# Designing a minibinder against a UrcA family protein

The target is a UrcA family protein from Robiginitomaculum sp., possibly a single domain of it.

Target sequence: MRHLLAVFGILAMGTPAMADGSNSKCVRTYELRDFQSLDDYHVLITGRTLSEMYLVTMRRSCRDIDFSSRLITTFANRRVCPPFIEHIQSEDDLCAVKWIQEVSSRDEAKALASEDMKARATAKAEKKARKHKTDDDS

Starting 65-residue minibinder: QYKIEYLEDDNGIVYHIITYRKKNGDTITYIFYRYYDKDKKKYYDALEIYINGKLEEKEIDEAKQ

This is the structural model for those sequences.
């Protein structure tokens, strides 16, 4: 596991959560201690106690996190609310955050990440179908 | 390492702009903003991701209030 350096960021922006309807879900974080990349879009961040686990979903593929020994976040020791305009800085990347949520276990985090990856695959297929859309001749 | 900017246009739209330069010289820019669509009477949230000034991705979703 890798250690985190937490950096305070400021600001709420008008960027909303794109979530399913759990809108205005705020998360209170404390000292962040470790992280584990779950896939290219998801990182599990853990705090001082085992009950302090946060699944972070990024807006794009952020592979550098898996190669980094430390991360700098905008959301340590603070309360953050949708819309999230937070980010994670790895050693050679800056990754915008789409969603932050508390999780009760590593297994829950992996399940949620897997569900999100399926949703991303569906959205990609829909975008491809829309691109194929043609004007109606009638 | 990275720069945060806010710009407001004549319509009152506030753009939250984050720019990051990688060690290889690539520049990543994130632009977040919310706008109102008068025809649909709804707010939308937009994210644009640029790499070296070229649009890589644009996501627009209905804002929940």
């Amino acid at each position: 596991m890798r250690h985190l350096l937490a950096v305070f960021g400021i600001l709420a922006m008008g960027t909303p959560a794109m979530a399913d309807g759990s809108n205005s879900k705020c998360v209170r974080t404390y000292e962040l201690r470790d992280f584990q990349s779950l896939d290219d879009y998801h990182v599990l961040i853990t705090g001082r106690t085992l009950s302090e686990m946060y699944l972070v979903t990024m807006r794009r593929s952020c592979r550098d996190i898996d190669f980094s020994s430390r991360l700098i976040t905008t959301f340590a020791n603070r309360r953050v609310c949708p819309p999230f305009i937070e980010h994670i800085q790895s050693e050679d990347d800056l990754c915008a955050v789409k969603w932050i949520q508390e999780v009760s276990s590593r297994d829950e985090a992996k399940a949620l990440a897997s569900e999100d990856m399926k949703a991303r695959a569906t959205a990609k297929a829909e975008k491809k179908a829309r691109k194929h859309k043609t004007d109606d001749d009638s | 390492q990275y720069k945060i900017e806010y710009l407001e246009d004549d319509n009152g739209i506030v753009y939250h702009i984050i720019t990051y330069r990688k060690k290889n010289g690539d520049t990543i820019t994130y632009i977040f903003y919310r706008y109102y669509d008068k025809d649909k009477k709804k707010y939308y949230d937009a994210l644009e991701i640029y790499i070296n000034g070229k649009l890589e991705e644009k996501e627009i979703d209905e804002a929940k209030q």

The site spans target R59, R60 and the strands and loops from P83 to K98. All structures and outcomes here are computed predictions, and real binding may differ. Each round modifies the reference, the best design so far.

## Round 1: Y2->N/Y30->K/I49->E/D61->M

Problem: Do these replacements tend to improve or spoil predicted binding?

Solution: They spoil it badly, leaving no reliable pose. In the reference, binder Y2 and Y30 lie against target L94, and I49 against target R60. Losing that nonpolar surface may matter, but no replacement is isolated.

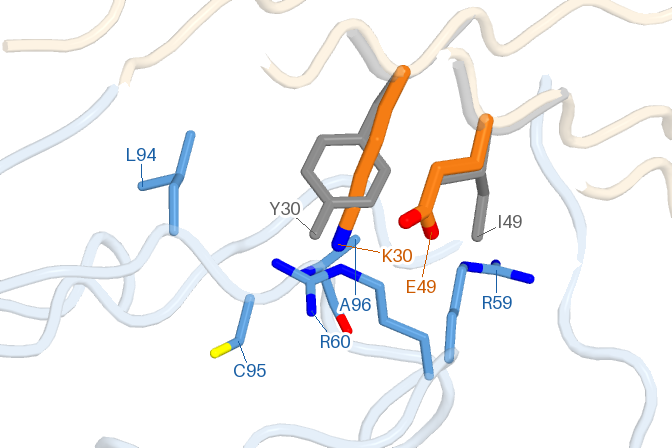
Y30->K/I49->E overlaid on the reference pose near target R60 and L94, with old side chains gray, new ones orange and target residues blue. These views use one predicted model apiece and draw its polar contacts as dashes; only those that persist from model to model count as bonds in the text.

## Round 2: F32->Y

Problem: Would F32->Y help or hurt the modelled interaction?

Solution: It helps, and becomes the reference. The pose shifts, and this strand 3 ring leaves target R59 for I85 and H87. A new hydrogen bond to H87 plausibly rewards the added hydroxyl.

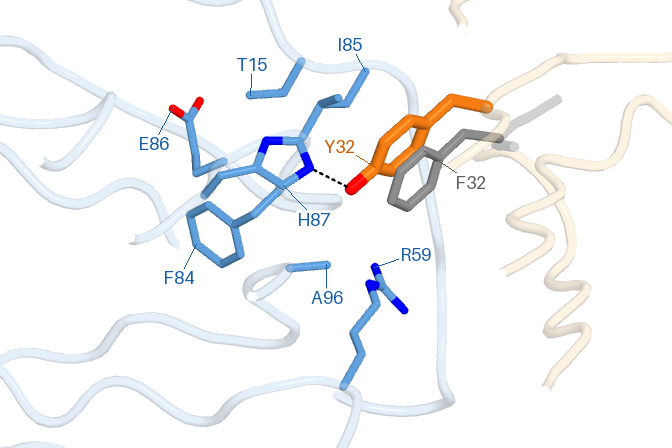
F32->Y with target R59, I85 and H87.

## Round 3: I4->F/E59->Y

Problem: Is this variant predicted to bind worse than the reference?

Solution: Yes. In a shifted pose, binder F4 reaches target A6 and I10. On strand 5, Y59 trades a salt bridge with target R59 for packing and a backbone hydrogen bond, perhaps a poor exchange.

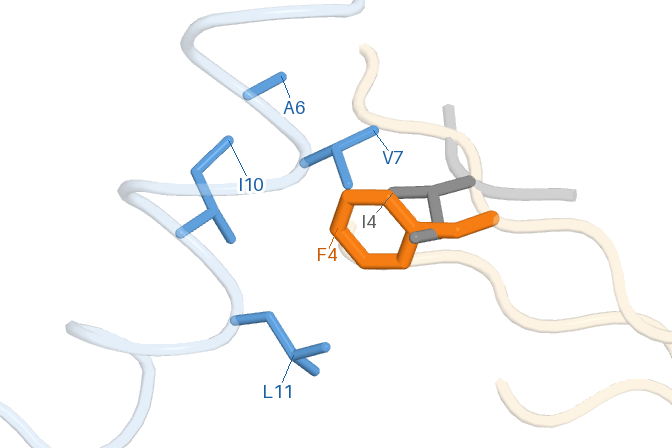
I4->F with target A6 and I10.

## Round 4: Y30->F/E59->K

Problem: Does this pair improve or spoil computed binding?

Solution: It spoils it severely, and no dependable pose emerges. Binder F30 lacks the hydroxyl for hydrogen bonding to target R60 and the L94 and A96 backbone, while K59 puts positive charge where target R59 had an acidic partner. Either could be responsible.

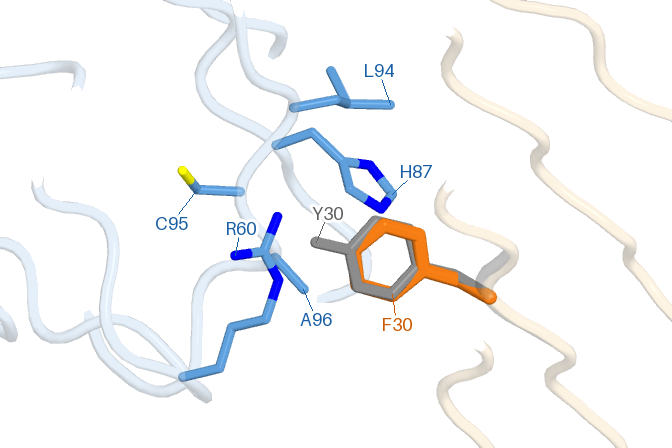
Y30->F overlaid on the reference pose near target R60, L94 and A96.

## Round 5: K22->N/Y30->W

Problem: Would these replacements help or hurt predicted binding?

Solution: They hurt greatly, leaving the pose uncertain. Binder N22 cannot keep lysine's salt bridge to target D93, and tryptophan may fit poorly in the space Y30 occupies.

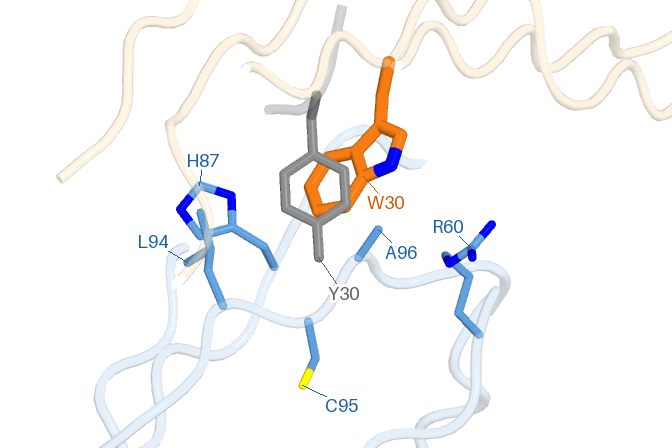
Y30->W with target R60, H87 and L94.

## Round 6: Y2->P/K64->V

Problem: Is this variant expected to bind worse?

Solution: No, it does better and becomes the reference. Binder loop residue P2 rests on target Q89 and L94 as tyrosine did, and position 64 still has no lasting contact. Binder Y20 and K22 loosen their hold on target D93, so the contacts leave the gain unexplained.

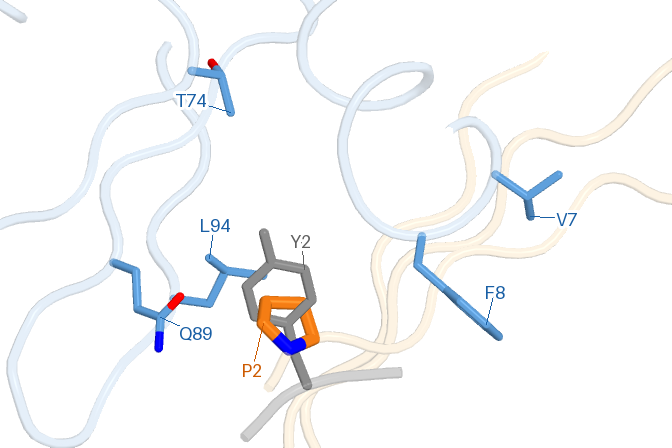
Y2->P with target Q89 and L94.

## Round 7: P2->D/K22->G/K23->M/Q65->N

Problem: Does this set improve or spoil modelled binding?

Solution: It spoils it badly, with no trustworthy pose. The binder gains an acid where it met target L94 and loses two lysines near target D92 and D93. Both changes plausibly suit this surface poorly.

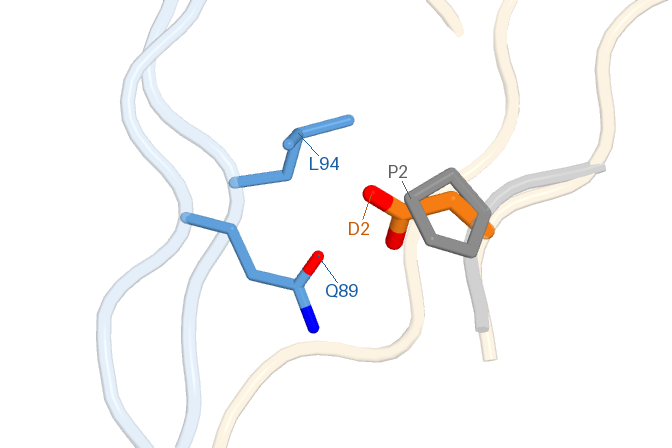
P2->D overlaid on the reference pose near target Q89 and L94.

## Round 8: Q1->A/E59->D

Problem: Would this pair help or hurt the predicted interaction?

Solution: Neither, really, so the reference stays. Binder Q1 only grazed target Q89, and the shorter D59 keeps the salt bridge to target R59, suggesting that charge matters more than length here.

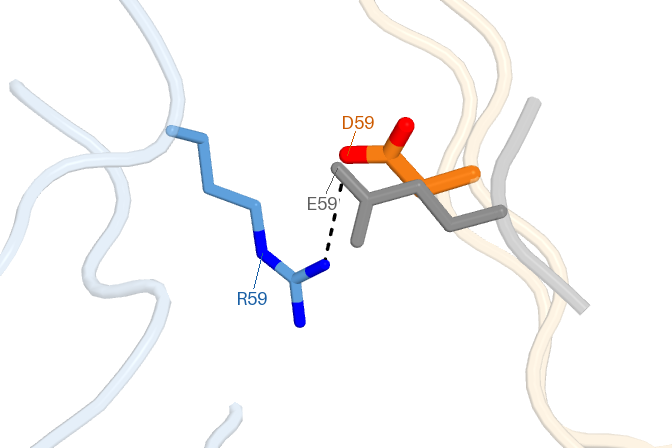
E59->D with target R59.

## Round 9: Y30->F

Problem: Is Y30->F predicted to bind worse than the reference?

Solution: Yes, far worse. The strand 3 ring still lies against target H87, L94 and A96, but its hydrogen bonds to R60 and the L94 backbone vanish. In this setting, the hydroxyl evidently matters.

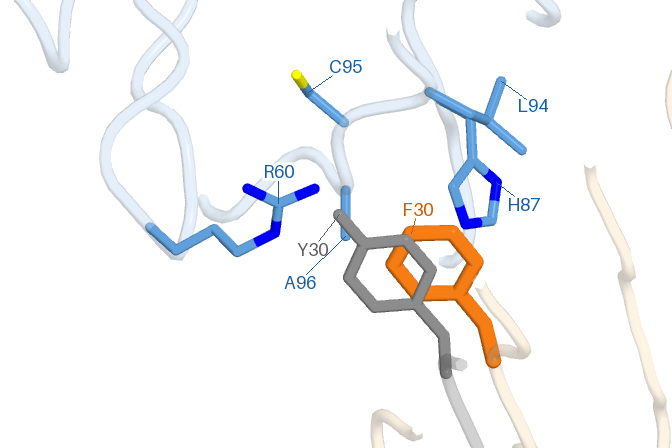
Y30->F with target R60, H87, L94 and A96.

## Round 10: I28->R/D45->E

Problem: Do these replacements improve or spoil expected binding?

Solution: They spoil it severely, and the pose becomes unreliable. Binder I28 only brushed target R60 and D93, and D45 brushed target P83. An arginine near R60 might be repelled, though these light contacts explain little.

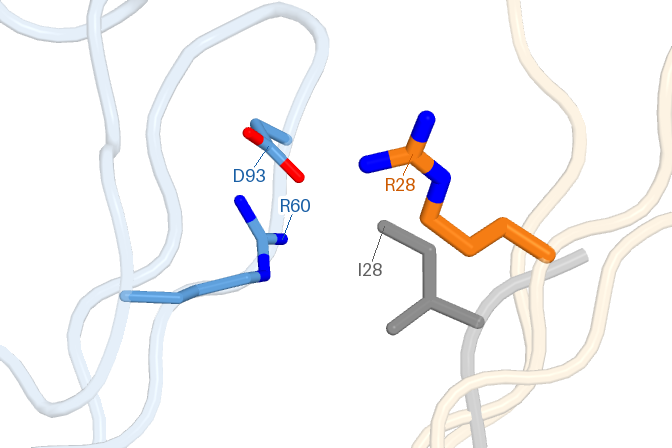
I28->R with target R60 and D93.

## Round 11: E57->F

Problem: Would E57->F help or hurt computed binding?

Solution: It hurts. This strand 5 glutamate skimmed target R59, whereas phenylalanine finds no stable contact and the pose shifts. Negative charge near the arginine may help even without a salt bridge.

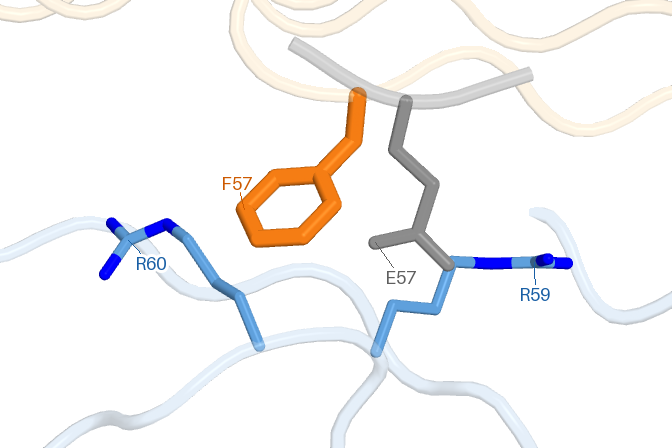
E57->F with target R59 and R60.

## Round 12: I4->T/Y30->F/L47->F/I49->E

Problem: Is this variant's predicted binding worse?

Solution: No, it is far better and becomes the reference. The pose shifts. On strand 4, binder F47 spans target R59 and A96, while E49 forms a salt bridge with target R60. Binder F30 covers target H87 and L94 through A96, and T4 stays out of contact.

Elsewhere, binder Y20 gains a hydrogen bond to target Q89, and K23 a salt bridge to target D92. Perhaps E49 takes over as R60's polar partner, making the hydroxyl at 30 dispensable, but no replacement earns the credit alone.

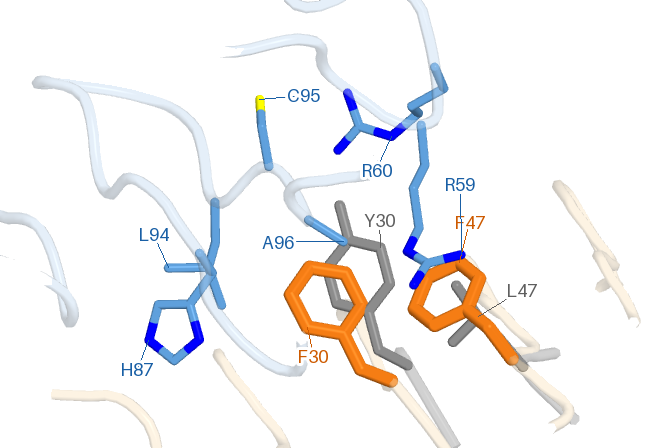
Y30->F/L47->F with target R59, H87, L94 and A96.

## Round 13: F47->L/E49->I

Problem: Does this pair improve or spoil modelled binding?

Solution: It spoils it greatly. The pose shifts, binder L47 misses target A96, and I49 loses target R60. Since T4 and F30 remain, the previous gain appears to need F47, E49 or both.

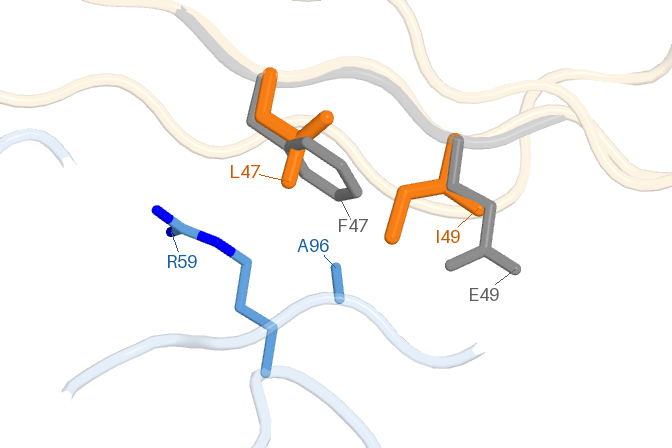
F47->L/E49->I near target R59 and A96, with the old binder laid onto the new pose.

## Round 14: F30->V/D61->N

Problem: Would these replacements help or hurt predicted binding?

Solution: They hurt. Binder V30 loses target H87 and C95 and hardly reaches L94 and A96, so it is probably too small. Position 61 has no regular contact before or after.

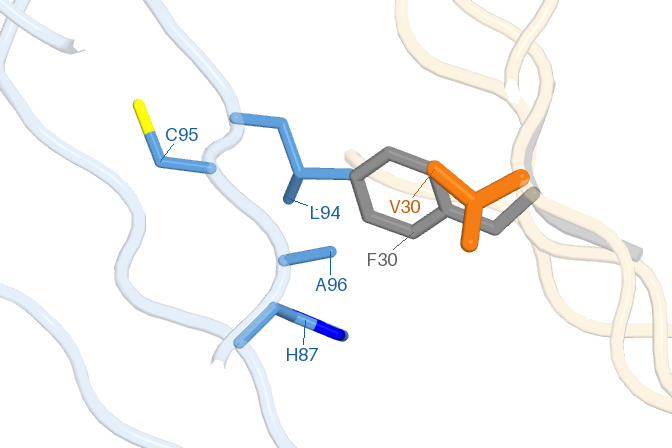
F30->V with target H87, L94, C95 and A96.

## Round 15: E49->F/Q65->H

Problem: Is this variant expected to bind worse?

Solution: Yes. In a shifted pose, binder F49 still leans on target R60 but forms no salt bridge, and H65 makes no lasting contact. Packing seems a poor substitute for charge, even though binder D61 now pairs with target K98.

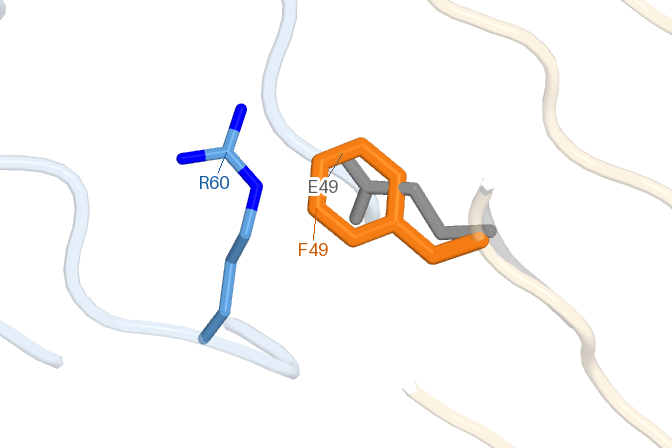
E49->F near target R60, with the old binder laid onto the new pose.

## Round 16: Y32->E/F47->Y/E49->D/E59->K

Problem: Does this set improve or spoil computed binding?

Solution: It spoils it badly. Binder E32 still touches target I85, and D49 still pairs with target R60. As the pose shifts, Y47 leaves target A96 for I85 and a hydrogen bond to the P83 backbone. Binder K59 forfeits salt bridges to target R59 and K98, one likely cost among several.

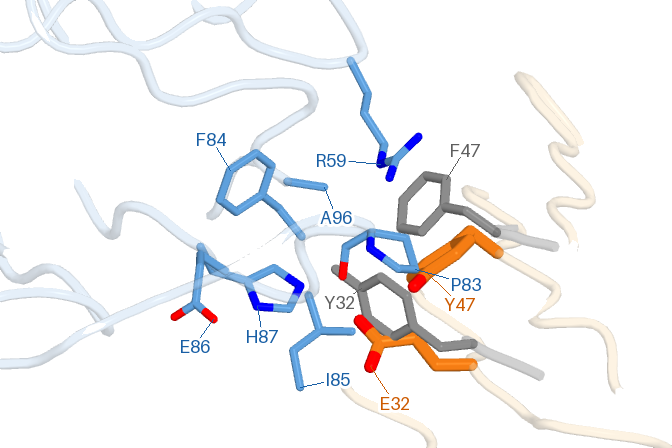
F47->Y/Y32->E with target R59, P83, I85 and A96.

## Round 17: I18->Y/K23->L/Y32->A/F47->Y

Problem: Would these replacements help or hurt the modelled interaction?

Solution: They hurt greatly, and the binder docks differently. Binder Y18 adds target T74 to its H87 contact, but L23 loses the salt bridge to target D92, A32 leaves target I85 for P83, and Y47 again leaves target A96. The blame cannot be divided.

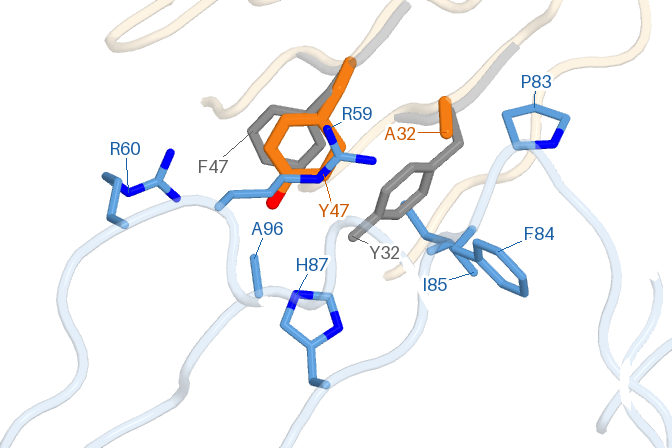
F47->Y/Y32->A near target R59, I85 and A96, with the old binder laid onto the new pose.

## Round 18: Y20->F/E59->I

Problem: Is this variant predicted to bind worse?

Solution: Yes. On strand 2, binder F20 touches more of the target but loses the hydrogen bond to Q89. Binder I59 gives up the salt bridges to target R59 and K98, and K23 loses its own to target D92. The extra packing apparently cannot compensate.

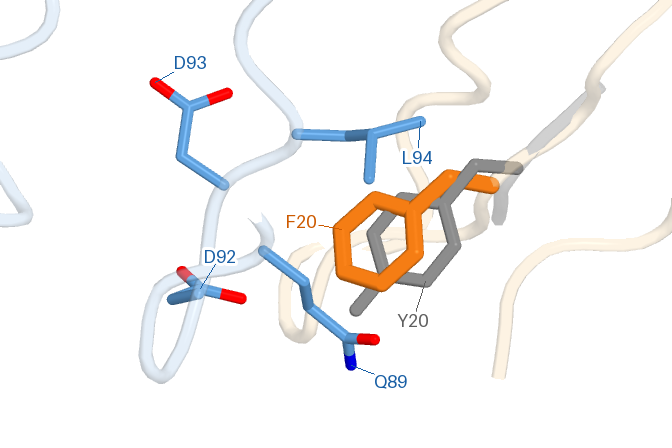
Y20->F with target Q89, D92, D93 and L94.

## What the target wants

The best design comes from round 12. It carries Y2->P/I4->T/Y30->F/F32->Y/L47->F/I49->E/K64->V and is predicted to bind far better than the start, with a confidently modelled interface.

Final sequence: QPKTEYLEDDNGIVYHIITYRKKNGDTITFIYYRYYDKDKKKYYDAFEEYINGKLEEKEIDEAVQ

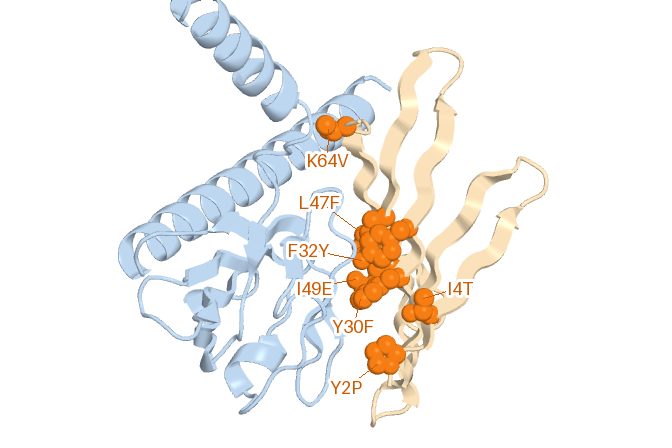
The final complex, with the target pale blue, the binder pale orange and side chains changed from the start as orange spheres.

The predictions favor an aromatic core: binder F30 over target H87 and L94 through A96, F47 against target R59 and A96, and Y32 on target I85. Binder P2, H16, I18 and D45 add packing, while Y20 offers a hydroxyl to target Q89.

Around that core, they favor complementary charges: acids at binder 49 for target R60 and at binder 59 for target R59 and K98, plus lysine at binder 23 for target D92.

They disfavor variants that shrink the core rings, add a hydroxyl at binder 47, or remove the acids facing the arginines, although most such evidence comes from combined replacements. Context matters too: phenylalanine at binder 30 fares poorly as a lone replacement and is favored only alongside F47 and E49.